The target was a DUF3850 domain-containing protein.

Target sequence: MKVFTTSGLYEIREHRVKIFPSYFEAQVTNSKNFEIRKNDRNYQVGDLLILEEYDPTTENYTGREVHCLITYMTAFKQKPGYVVLGTRKLGTA

Starting antibody Fv, with VH and VL each numbered sequentially: VH: QVQLVQSGAEVKKPGSSVKVSCKASGGTFTSAYIHWVRQAPGQGLEWIGRIDTDDGLTNYNQKFKGRATITADKSTSTAYMELSSLRSEDTAVYYCARKEHNTAGGFQYWGQGTLVTVSS VL: QIQLTQSPSSLSASVGDRVTITCSASSSVFEIYWYQQKPGKAPKAWIYYTSFLVSGVPSRFSGSGSGTDYTLTISSLQPEDFATYYCQQSFNGQETFGGGTKVEIK

Here is the predicted structure of the unmutated complex.
């Protein structure tokens, strides 16, 4: 993602996707710096990826999210339509 | 061009339910969230909830949980918001709004609004 | 849930005045959105991601801020700018609007 002034680039690409609590915690602690996802969002390097923590046992969002930059992407040896996204966690909100 | 067209005004009695429709055209229905926002006379905007039109996942303002039900029909490109157990305080204009999956543009497209009047 | 407090709730200003509207969040957020609404009309997206103008919005509008404190500024108020302005934020599946600021002609 690029951060710009009011006169900068017009398009900010971002993707809000759910993430289950155990995977969320791994991103928070920097144990995990990637995501494997179906590329139904046309992910690109440089996009914002916002991981919204969602608890499937309560069927509700938990009130936590983390903002990531997609730094790398590959479909090498993935099922058709799936990609590996390298992620770098940005500052906290 | 994306357009959202809502169903017409409704007059309801306390304790009843209302279901407002929001028909989308001019874009890909499943690449977005449909949000519902209401505005009581002379008051500000209040978010009710949203649906992801791709997977059907909903999320609600806690204030409306248990009373609001948001659904979508992909075959007709139409979203619905149903509010039950109506009270006079639910009198408001109800808007649907579209937020694209892939952009930080916010609520870029709004319906014309549907006035729901709850009176005894 | 994050709450947004707008200030002032209303103001009167003359054409040509510089107008500043504030939006304060109850906890730190990454970005704020602004909407313009005229009476009897649906809101219009106005400023997105804190500081970017929606296409067609005049350059006299600007947005800024970070953390909990955000502003919308009109450098030289015009007759068509009389409206109510709302801030909004998204966080973890929840959306919150500020209470609105009504801008009226003096």
């Amino acid at each position: 993602m690029k951060v710009f002034t009011t006169s900068g680039l017009y398009e900010i690409r971002e993707h809000r996707v759910k993430i289950f609590p155990s995977y969320f915690e791994a991103q928070v602690t920097n144990s995990k710096n990637f995501e494997i996802r179906k590329n139904d969002r046309n992910y690109q390097v440089g996009d914002l990826l916002i991981l919204e923590e969602y608890d499937p046992t309560t069927e509700n969002y938990t009130g936590r999210e983390v903002h990531c930059l997609i730094t790398y992407m590959t479909a090498f040896k993935q099922k058709p339509g799936y990609v590996v996204l390298g992620t770098r966690k940005l500052g906290t909100a | 061009q994306v357009q959202l067209v809502q169903s017409g005004a409704e007059v309801k009695k306390p304790g009843s339910s209302v279901k407002v429709s929001c028909k989308a055209s001019g874009g890909t229905f499943t690449s977005a969230y449909i949000h519902w926002v209401r505005q009581a006379p002379g008051q500000g905007l209040e978010w009710i909830g949203r649906i992801d039109t791709d997977d059907g996942l909903t999320n609600y303002n806690q204030k409306f949980k248990g009373r609001a039900t948001i659904t979508a029909d992909k075959s007709t490109s139409t979203a619905y918001m149903e509010l039950s157990s109506l009270r006079s305080e639910d009198t408001a204009v109800y808007y649907c709004a579209r937020k694209e999956h892939n952009t930080a543009g916010g609520f870029q497209y709004w319906g014309q609004g549907t006035l729901v009047t709850v009176s005894s | 849930q994050i709450q947004l407090t707008q200030s002032p709730s209303s103001l009167s200003a003359s054409v040509g005045d510089r107008v500043t509207i504030t939006c304060s969040a109850s906890s730190s957020v990454f970005e704020i959105y602004w909407y313009q609404q005229k009476p009897g009309k649906a809101p219009k997206a106005w400023i997105y991601y804190t500081s970017f103008l929606v296409s067609g919005v005049p350059s006299r509008f600007s947005g800024s801020g970070s953390g909990t404190d955000y502003t919308l500024t009109i450098s030289s108020l015009q007759p068509e700018d009389f409206a109510t302005y709302y801030c909004q934020q998204s966080f973890n599946g929840q959306e919150t609007f500020g209470g609105g600021t009504k801008v009226e002609i003096k």

All structures and changes in binding described here were computed predictions, not laboratory measurements.

VL G93I, in CDR-L3, was predicted to impair binding, and the starting design remained the incumbent. Gly93 had hydrogen-bonded through its backbone to target Glu52. The isoleucine variant could not be placed reliably on the target, so its contacts were unknown, but a branched side chain may have crowded a spot where the backbone needed to come close.

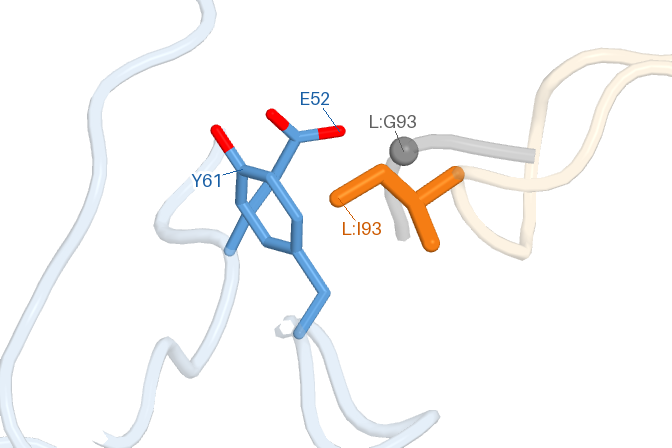
VL G93I overlaid on the incumbent's pose, with the old side chain in gray, the new one in orange, and target Glu52 and Tyr61 in blue. Dashes in these pictures mark polar contacts in a single prediction; some don't hold up in repeat predictions, and the text doesn't count them.

VL G93E also came out behind in the prediction and was dropped. No dependable binding mode emerged. Besides adding bulk, glutamate would have brought a negative charge near target Glu52, which could have disfavored the backbone hydrogen bond.

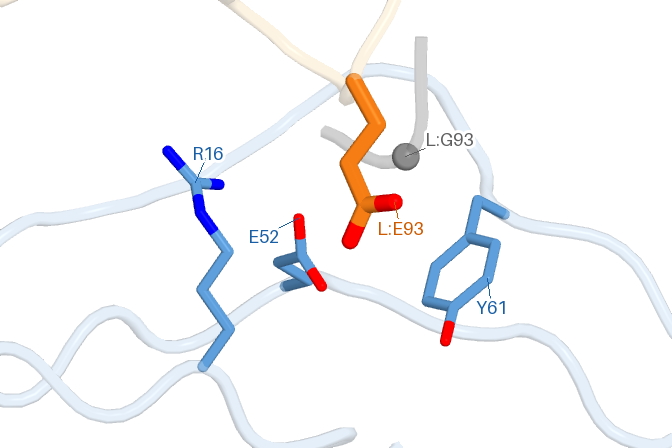
VL G93E with target Arg16, Glu52 and Tyr61.

In CDR-L1, VL F30L gave a large predicted loss and was rejected. Phe30 had rested against target His67 and the C-terminal stretch of Gly91, Thr92 and Ala93. The variant's placement was uncertain, but since leucine is also hydrophobic, the result suggested that this patch needed the size or flat face of the ring.

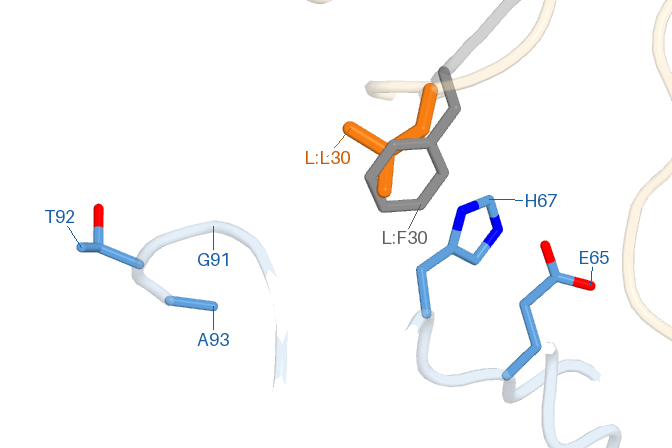
VL F30L beside target Glu65, His67, Gly91, Thr92 and Ala93.

VH H101D, in CDR-H3, was predicted to diminish binding sharply, so histidine stayed. His101 had packed against target Arg41. Aspartate might seem a natural partner for arginine, yet the variant yielded no trustworthy complex. A short carboxylate was perhaps a poor substitute for a ring that could lie along the arginine side chain.

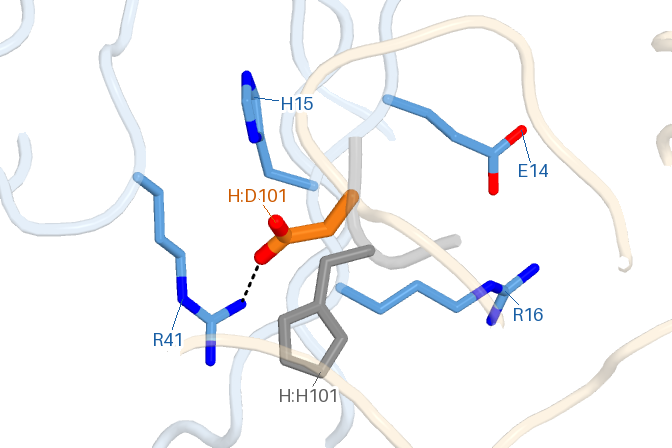
VH H101D with target Glu14, His15, Arg16 and Arg41.

VH D52Y, in CDR-H2, left predicted binding about the same and was not adopted. The aspartate's salt bridge to target Arg41 gave way to a hydrogen bond and packing with the same residue, apparently a fair exchange. Elsewhere, VH Asp55 gained a salt bridge to target Lys18, and VL Tyr33 a hydrogen bond to target Glu14. The backbone of VH Asn102 switched from target Glu14 to Arg13, while VL Phe30 lost touch with target Gly91.

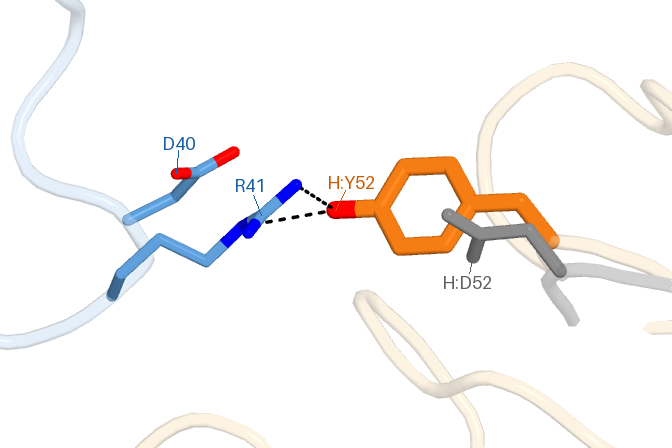
VH D52Y next to target Asp40 and Arg41.

With VL F52V, in CDR-L2, the prediction was essentially unchanged, and the incumbent stood. Phe52 had packed against target Ile12, whereas valine only grazed Ile12 and the nearby Tyr10. The ring's contact therefore seemed to contribute little.

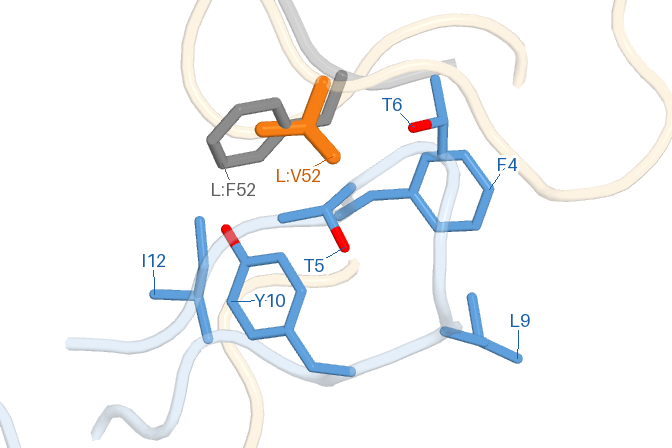
VL F52V with target Phe4, Thr5, Thr6, Leu9, Tyr10 and Ile12.

A variant combining VH R50Y and VL Y48K came out far behind in the prediction and was discarded. In the incumbent, Arg50 of CDR-H2 formed a salt bridge with target Glu52 and a hydrogen bond with target Tyr61, while the VL framework residue Tyr48 bonded to the backbone of target Tyr10. The new contacts could not be established. Removing the charge pair was a plausible cost, but the effects of the two mutations could not be separated.

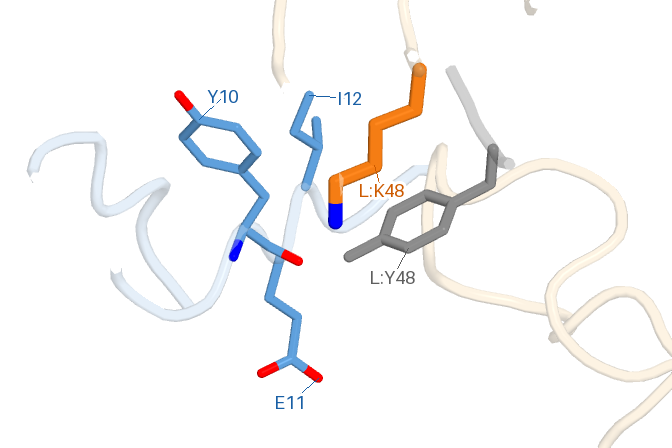
VL Y48K, one of the paired mutations, with target Tyr10, Glu11 and Ile12.

VL F30A was predicted to impair binding severely and was set aside. Its modelled complex was unreliable, though a methyl group could hardly have covered the surface that phenylalanine spanned between target His67 and Ala93. Like the leucine variant, it pointed to a need for a broad side chain here.

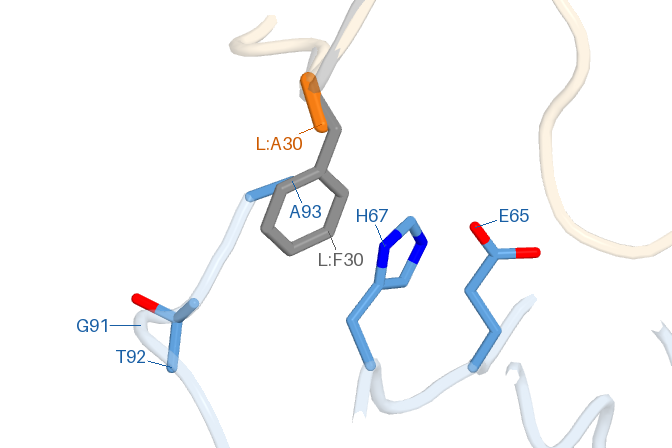
VL F30A overlaid on the incumbent's pose, with target Glu65, His67, Gly91, Thr92 and Ala93.

VL S28V, also in CDR-L1, came out level in the prediction and was not kept. Serine had only brushed target Ala93, and valine made no consistent contact. VH Leu57 picked up packing against target Lys18 as VL Phe30 lost its contact with target Thr92. Position 28 appeared too peripheral for the extra hydrophobic surface to matter.

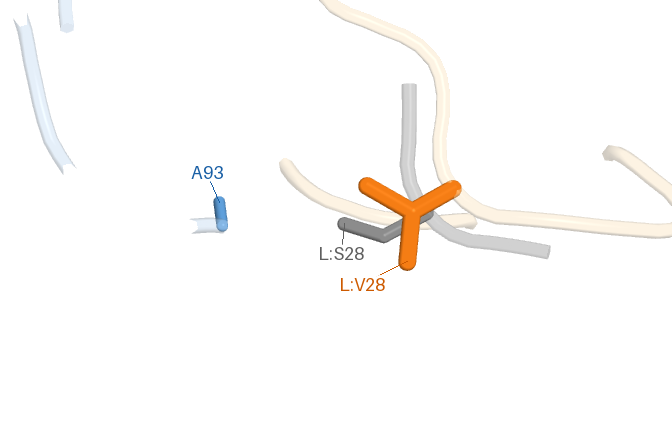
VL S28V and target Ala93.

Pairing VH D54E with VL G93E produced a predicted loss, and neither was carried forward. Asp54 of CDR-H2 sat near the like-charged target Asp40, and glutamate preserved that charge, while the VL mutation replaced the glycine that bonded to target Glu52. The variant had no well-defined placement. Because G93E had fallen behind on its own, it could have accounted for the result, leaving the effect of D54E unclear.

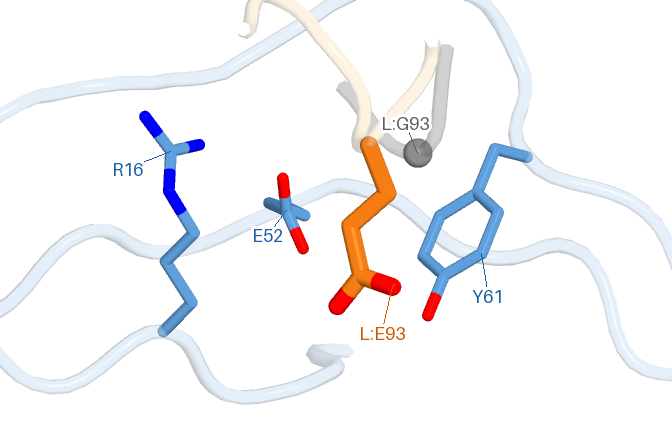
VL G93E from the double variant, with target Arg16, Glu52 and Tyr61.

VL F30N together with VL G93N was predicted to diminish binding greatly, leaving the incumbent in place. One small amide replaced the ring lying on target His67 and the C-terminus, and another added bulk near target Glu52. The resulting structure was too uncertain to read. The outcome agreed with earlier variants at both positions, without showing which mutation cost more.

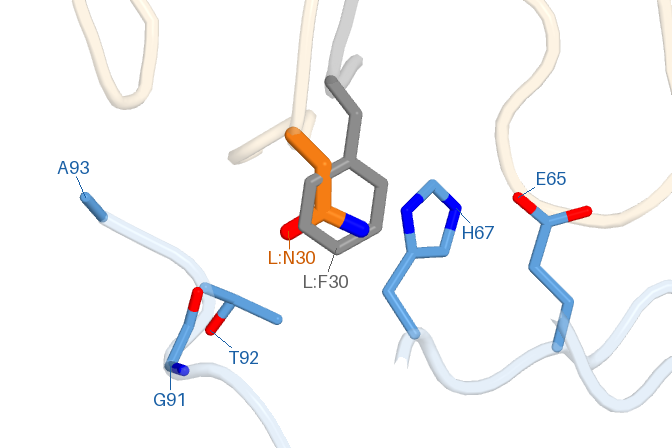
VL F30N from the double variant, with target Glu65, His67, Gly91, Thr92 and Ala93.

A large predicted loss followed VH N59W, in CDR-H2, and asparagine was retained. Asn59 had packed against target Tyr61. Tryptophan can in principle stack with tyrosine, but no credible arrangement was found for this variant, possibly because the indole was too large for the space.

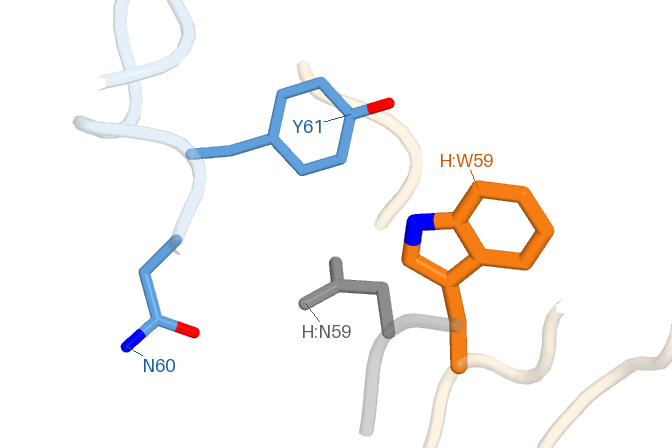
VH N59W beside target Asn60 and Tyr61.

VL E31Y, in CDR-L1, was predicted to boost binding strongly, and this variant became the incumbent. Glu31 had formed a salt bridge with target Arg16, but it also lay close to the negative charge of target Glu14. Tyrosine hydrogen-bonded to both and packed against target Glu14 and His67. A neutral hydroxyl can donate and accept hydrogen bonds, so it probably served this oppositely charged pair while removing the repulsion. Elsewhere, VH Thr103 gained packing against target Tyr10, and VH Arg50 lost its salt bridge to target Glu52.

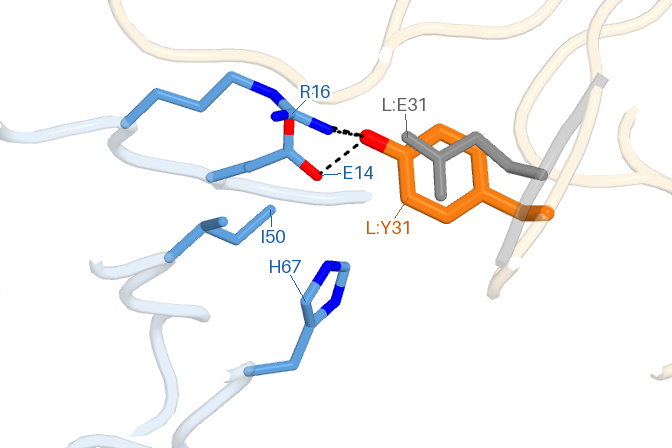
VL E31Y with target Glu14, Arg16, Ile50 and His67.

On that background, VL F91Q in CDR-L3 gave a predicted gain and was carried forward. Phe91 had packed against target Glu65 and Ala93, whereas glutamine only skimmed these and His67, so its own contacts did not explain the result. The benefit may have been indirect: VH Arg50 recovered its salt bridge to target Glu52, and VH Tyr33 bonded to the backbone of target Arg16. In exchange, VL Tyr31 stopped packing against target Glu14, and VL Asn92 lost contacts with target Tyr61 and the Glu53 backbone.

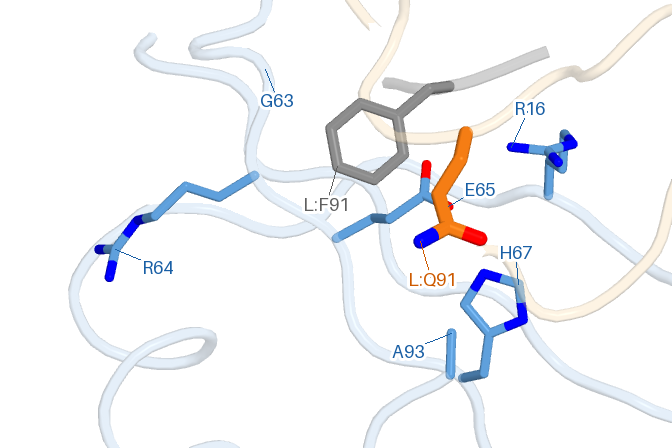
VL F91Q with target Arg16, Gly63, Arg64, Glu65, His67 and Ala93.

At the same position, VL Q91R came out behind in the prediction, so glutamine stayed. Arginine made only glancing contact with target Glu65 and Ala93, and formed no salt bridge with the glutamate. VL Asn92 gained packing against target Gly63, but VL Phe30 lost target Gly91 and the VL Ser90 backbone lost its hydrogen bond to target Arg16. A bulkier residue at 91 may have unsettled its neighbors.

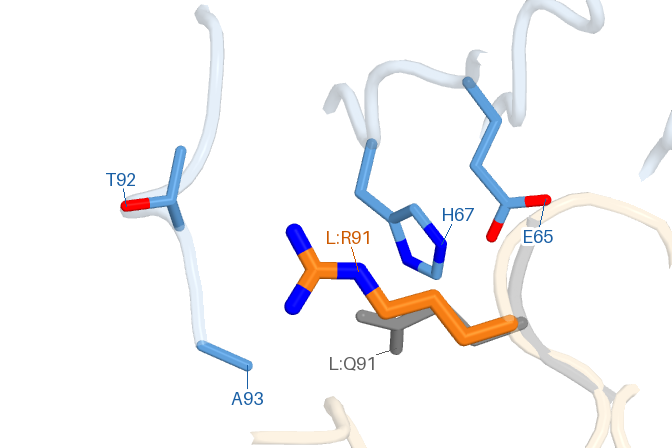
VL Q91R beside target Glu65, His67, Thr92 and Ala93.

VH T103S, in CDR-H3, made no appreciable difference to predicted binding and was not taken up. Serine gave up the threonine's hydrogen bond to the backbone of target Ile12 but kept the backbone-to-backbone bond with target Glu14. The main-chain pairing, which either residue could supply, was probably the more important contact.

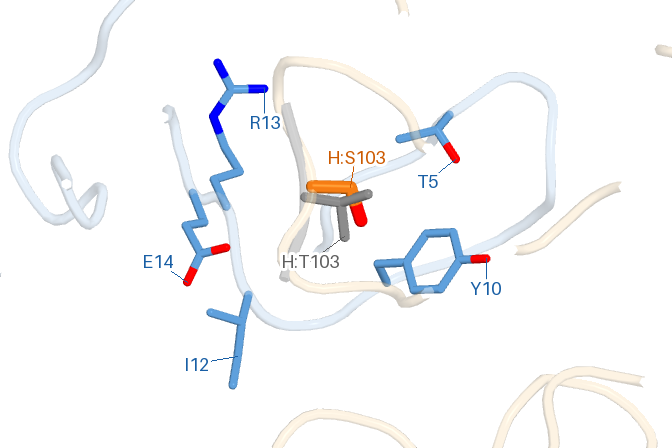
VH T103S with target Thr5, Tyr10, Ile12, Arg13 and Glu14.

The combination of VH Y109T and VL Y48L was predicted to impair binding and was dropped. Neither residue at VH 109, in CDR-H3, touched the target consistently. VL Tyr48 had been packing against target Ile12, whereas leucine met target Met1 and Val3 as the Fv shifted position. VH Tyr33, Lys99 and Gln108 gained contacts with target Arg16, Glu14 and Met1, respectively, but VH Asn102 lost its backbone pairing with target Glu14 and its hold on His15. That disruption may have outweighed the new contacts, though it could not be assigned to either mutation.

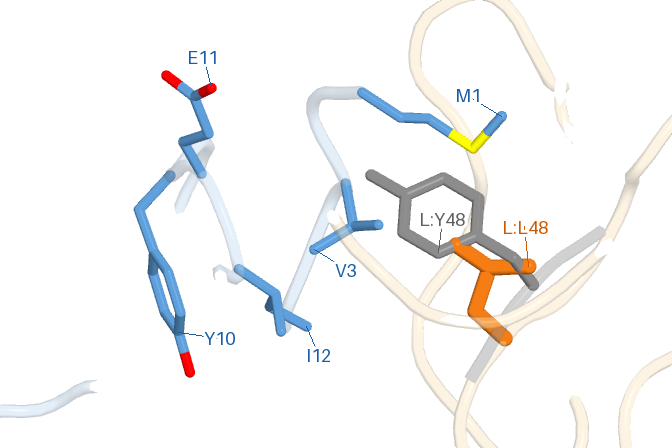
VL Y48L from the double variant, with target Met1, Val3, Tyr10, Glu11 and Ile12.

VH Y33F with VL F52Q was predicted to improve binding, and the pair joined the incumbent. In CDR-H1, Tyr33 had hydrogen-bonded to the backbone of target Arg16; phenylalanine, lacking the hydroxyl, packed against that residue instead. VL Gln52 lay against target Ile12 as phenylalanine had, consistent with the earlier sign that a ring was dispensable there. Neither mutation was tested alone, and these modest contact changes did not reveal the source of the gain.

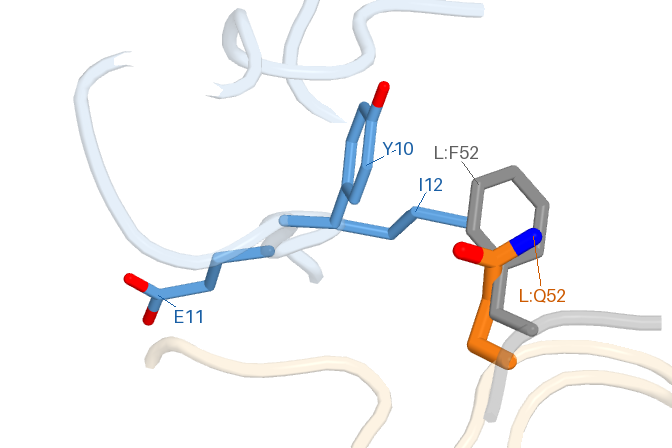
VL F52Q from the double variant, with target Tyr10, Glu11 and Ile12.

The best design overall carried VH Y33F and VL E31Y, F52Q and F91Q. It came out far ahead of the starting design in the prediction, with a confidently modelled interface.

Its sequence was: VH: QVQLVQSGAEVKKPGSSVKVSCKASGGTFTSAFIHWVRQAPGQGLEWIGRIDTDDGLTNYNQKFKGRATITADKSTSTAYMELSSLRSEDTAVYYCARKEHNTAGGFQYWGQGTLVTVSS VL: QIQLTQSPSSLSASVGDRVTITCSASSSVFYIYWYQQKPGKAPKAWIYYTSQLVSGVPSRFSGSGSGTDYTLTISSLQPEDFATYYCQQSQNGQETFGGGTKVEIK

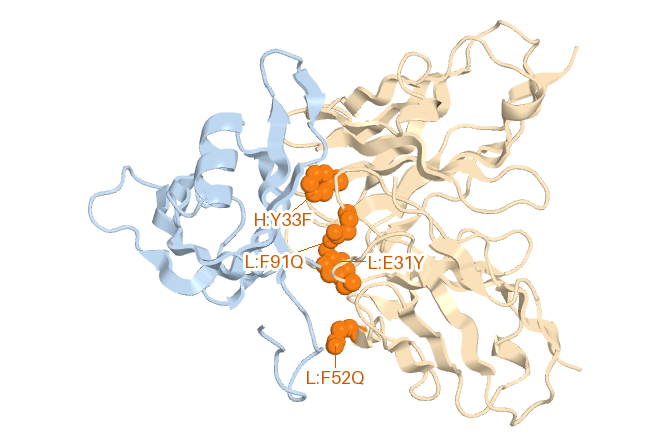
The whole final complex, with the target in pale blue, the Fv in pale orange and the side chains that differ from the start as orange spheres.

Against this target, the predictions most clearly favored aromatic residues in CDR-L1: phenylalanine at VL 30 to cover target His67 and the C-terminus, and tyrosine rather than glutamate at VL 31 to bond with both target Glu14 and Arg16. The preferred designs paired the backbone of VH 102 to 104 with target Ile12 and Glu14, and held target Arg41 with VH His101 and either aspartate or tyrosine at VH 52. Around target Glu52 and Tyr61, they kept glycine at VL 93, a compact asparagine at VH 59 and a positive arginine at VH 50, although the arginine was never replaced on its own.

Glutamine was favored over phenylalanine or arginine at VL 91, and VH Phe33 with VL Gln52 was favored as a pair. VL 28, VL 52 and VH 103 tolerated the substitutions tried. The predictions argued against removing the ring at VL 30, adding a side chain at VL 93, or placing tryptophan at VH 59, and both double variants that replaced VL Tyr48 fell behind. They also gave no support to adding a charge merely because an opposite one lay nearby, as with aspartate at VH 101 or arginine at VL 91.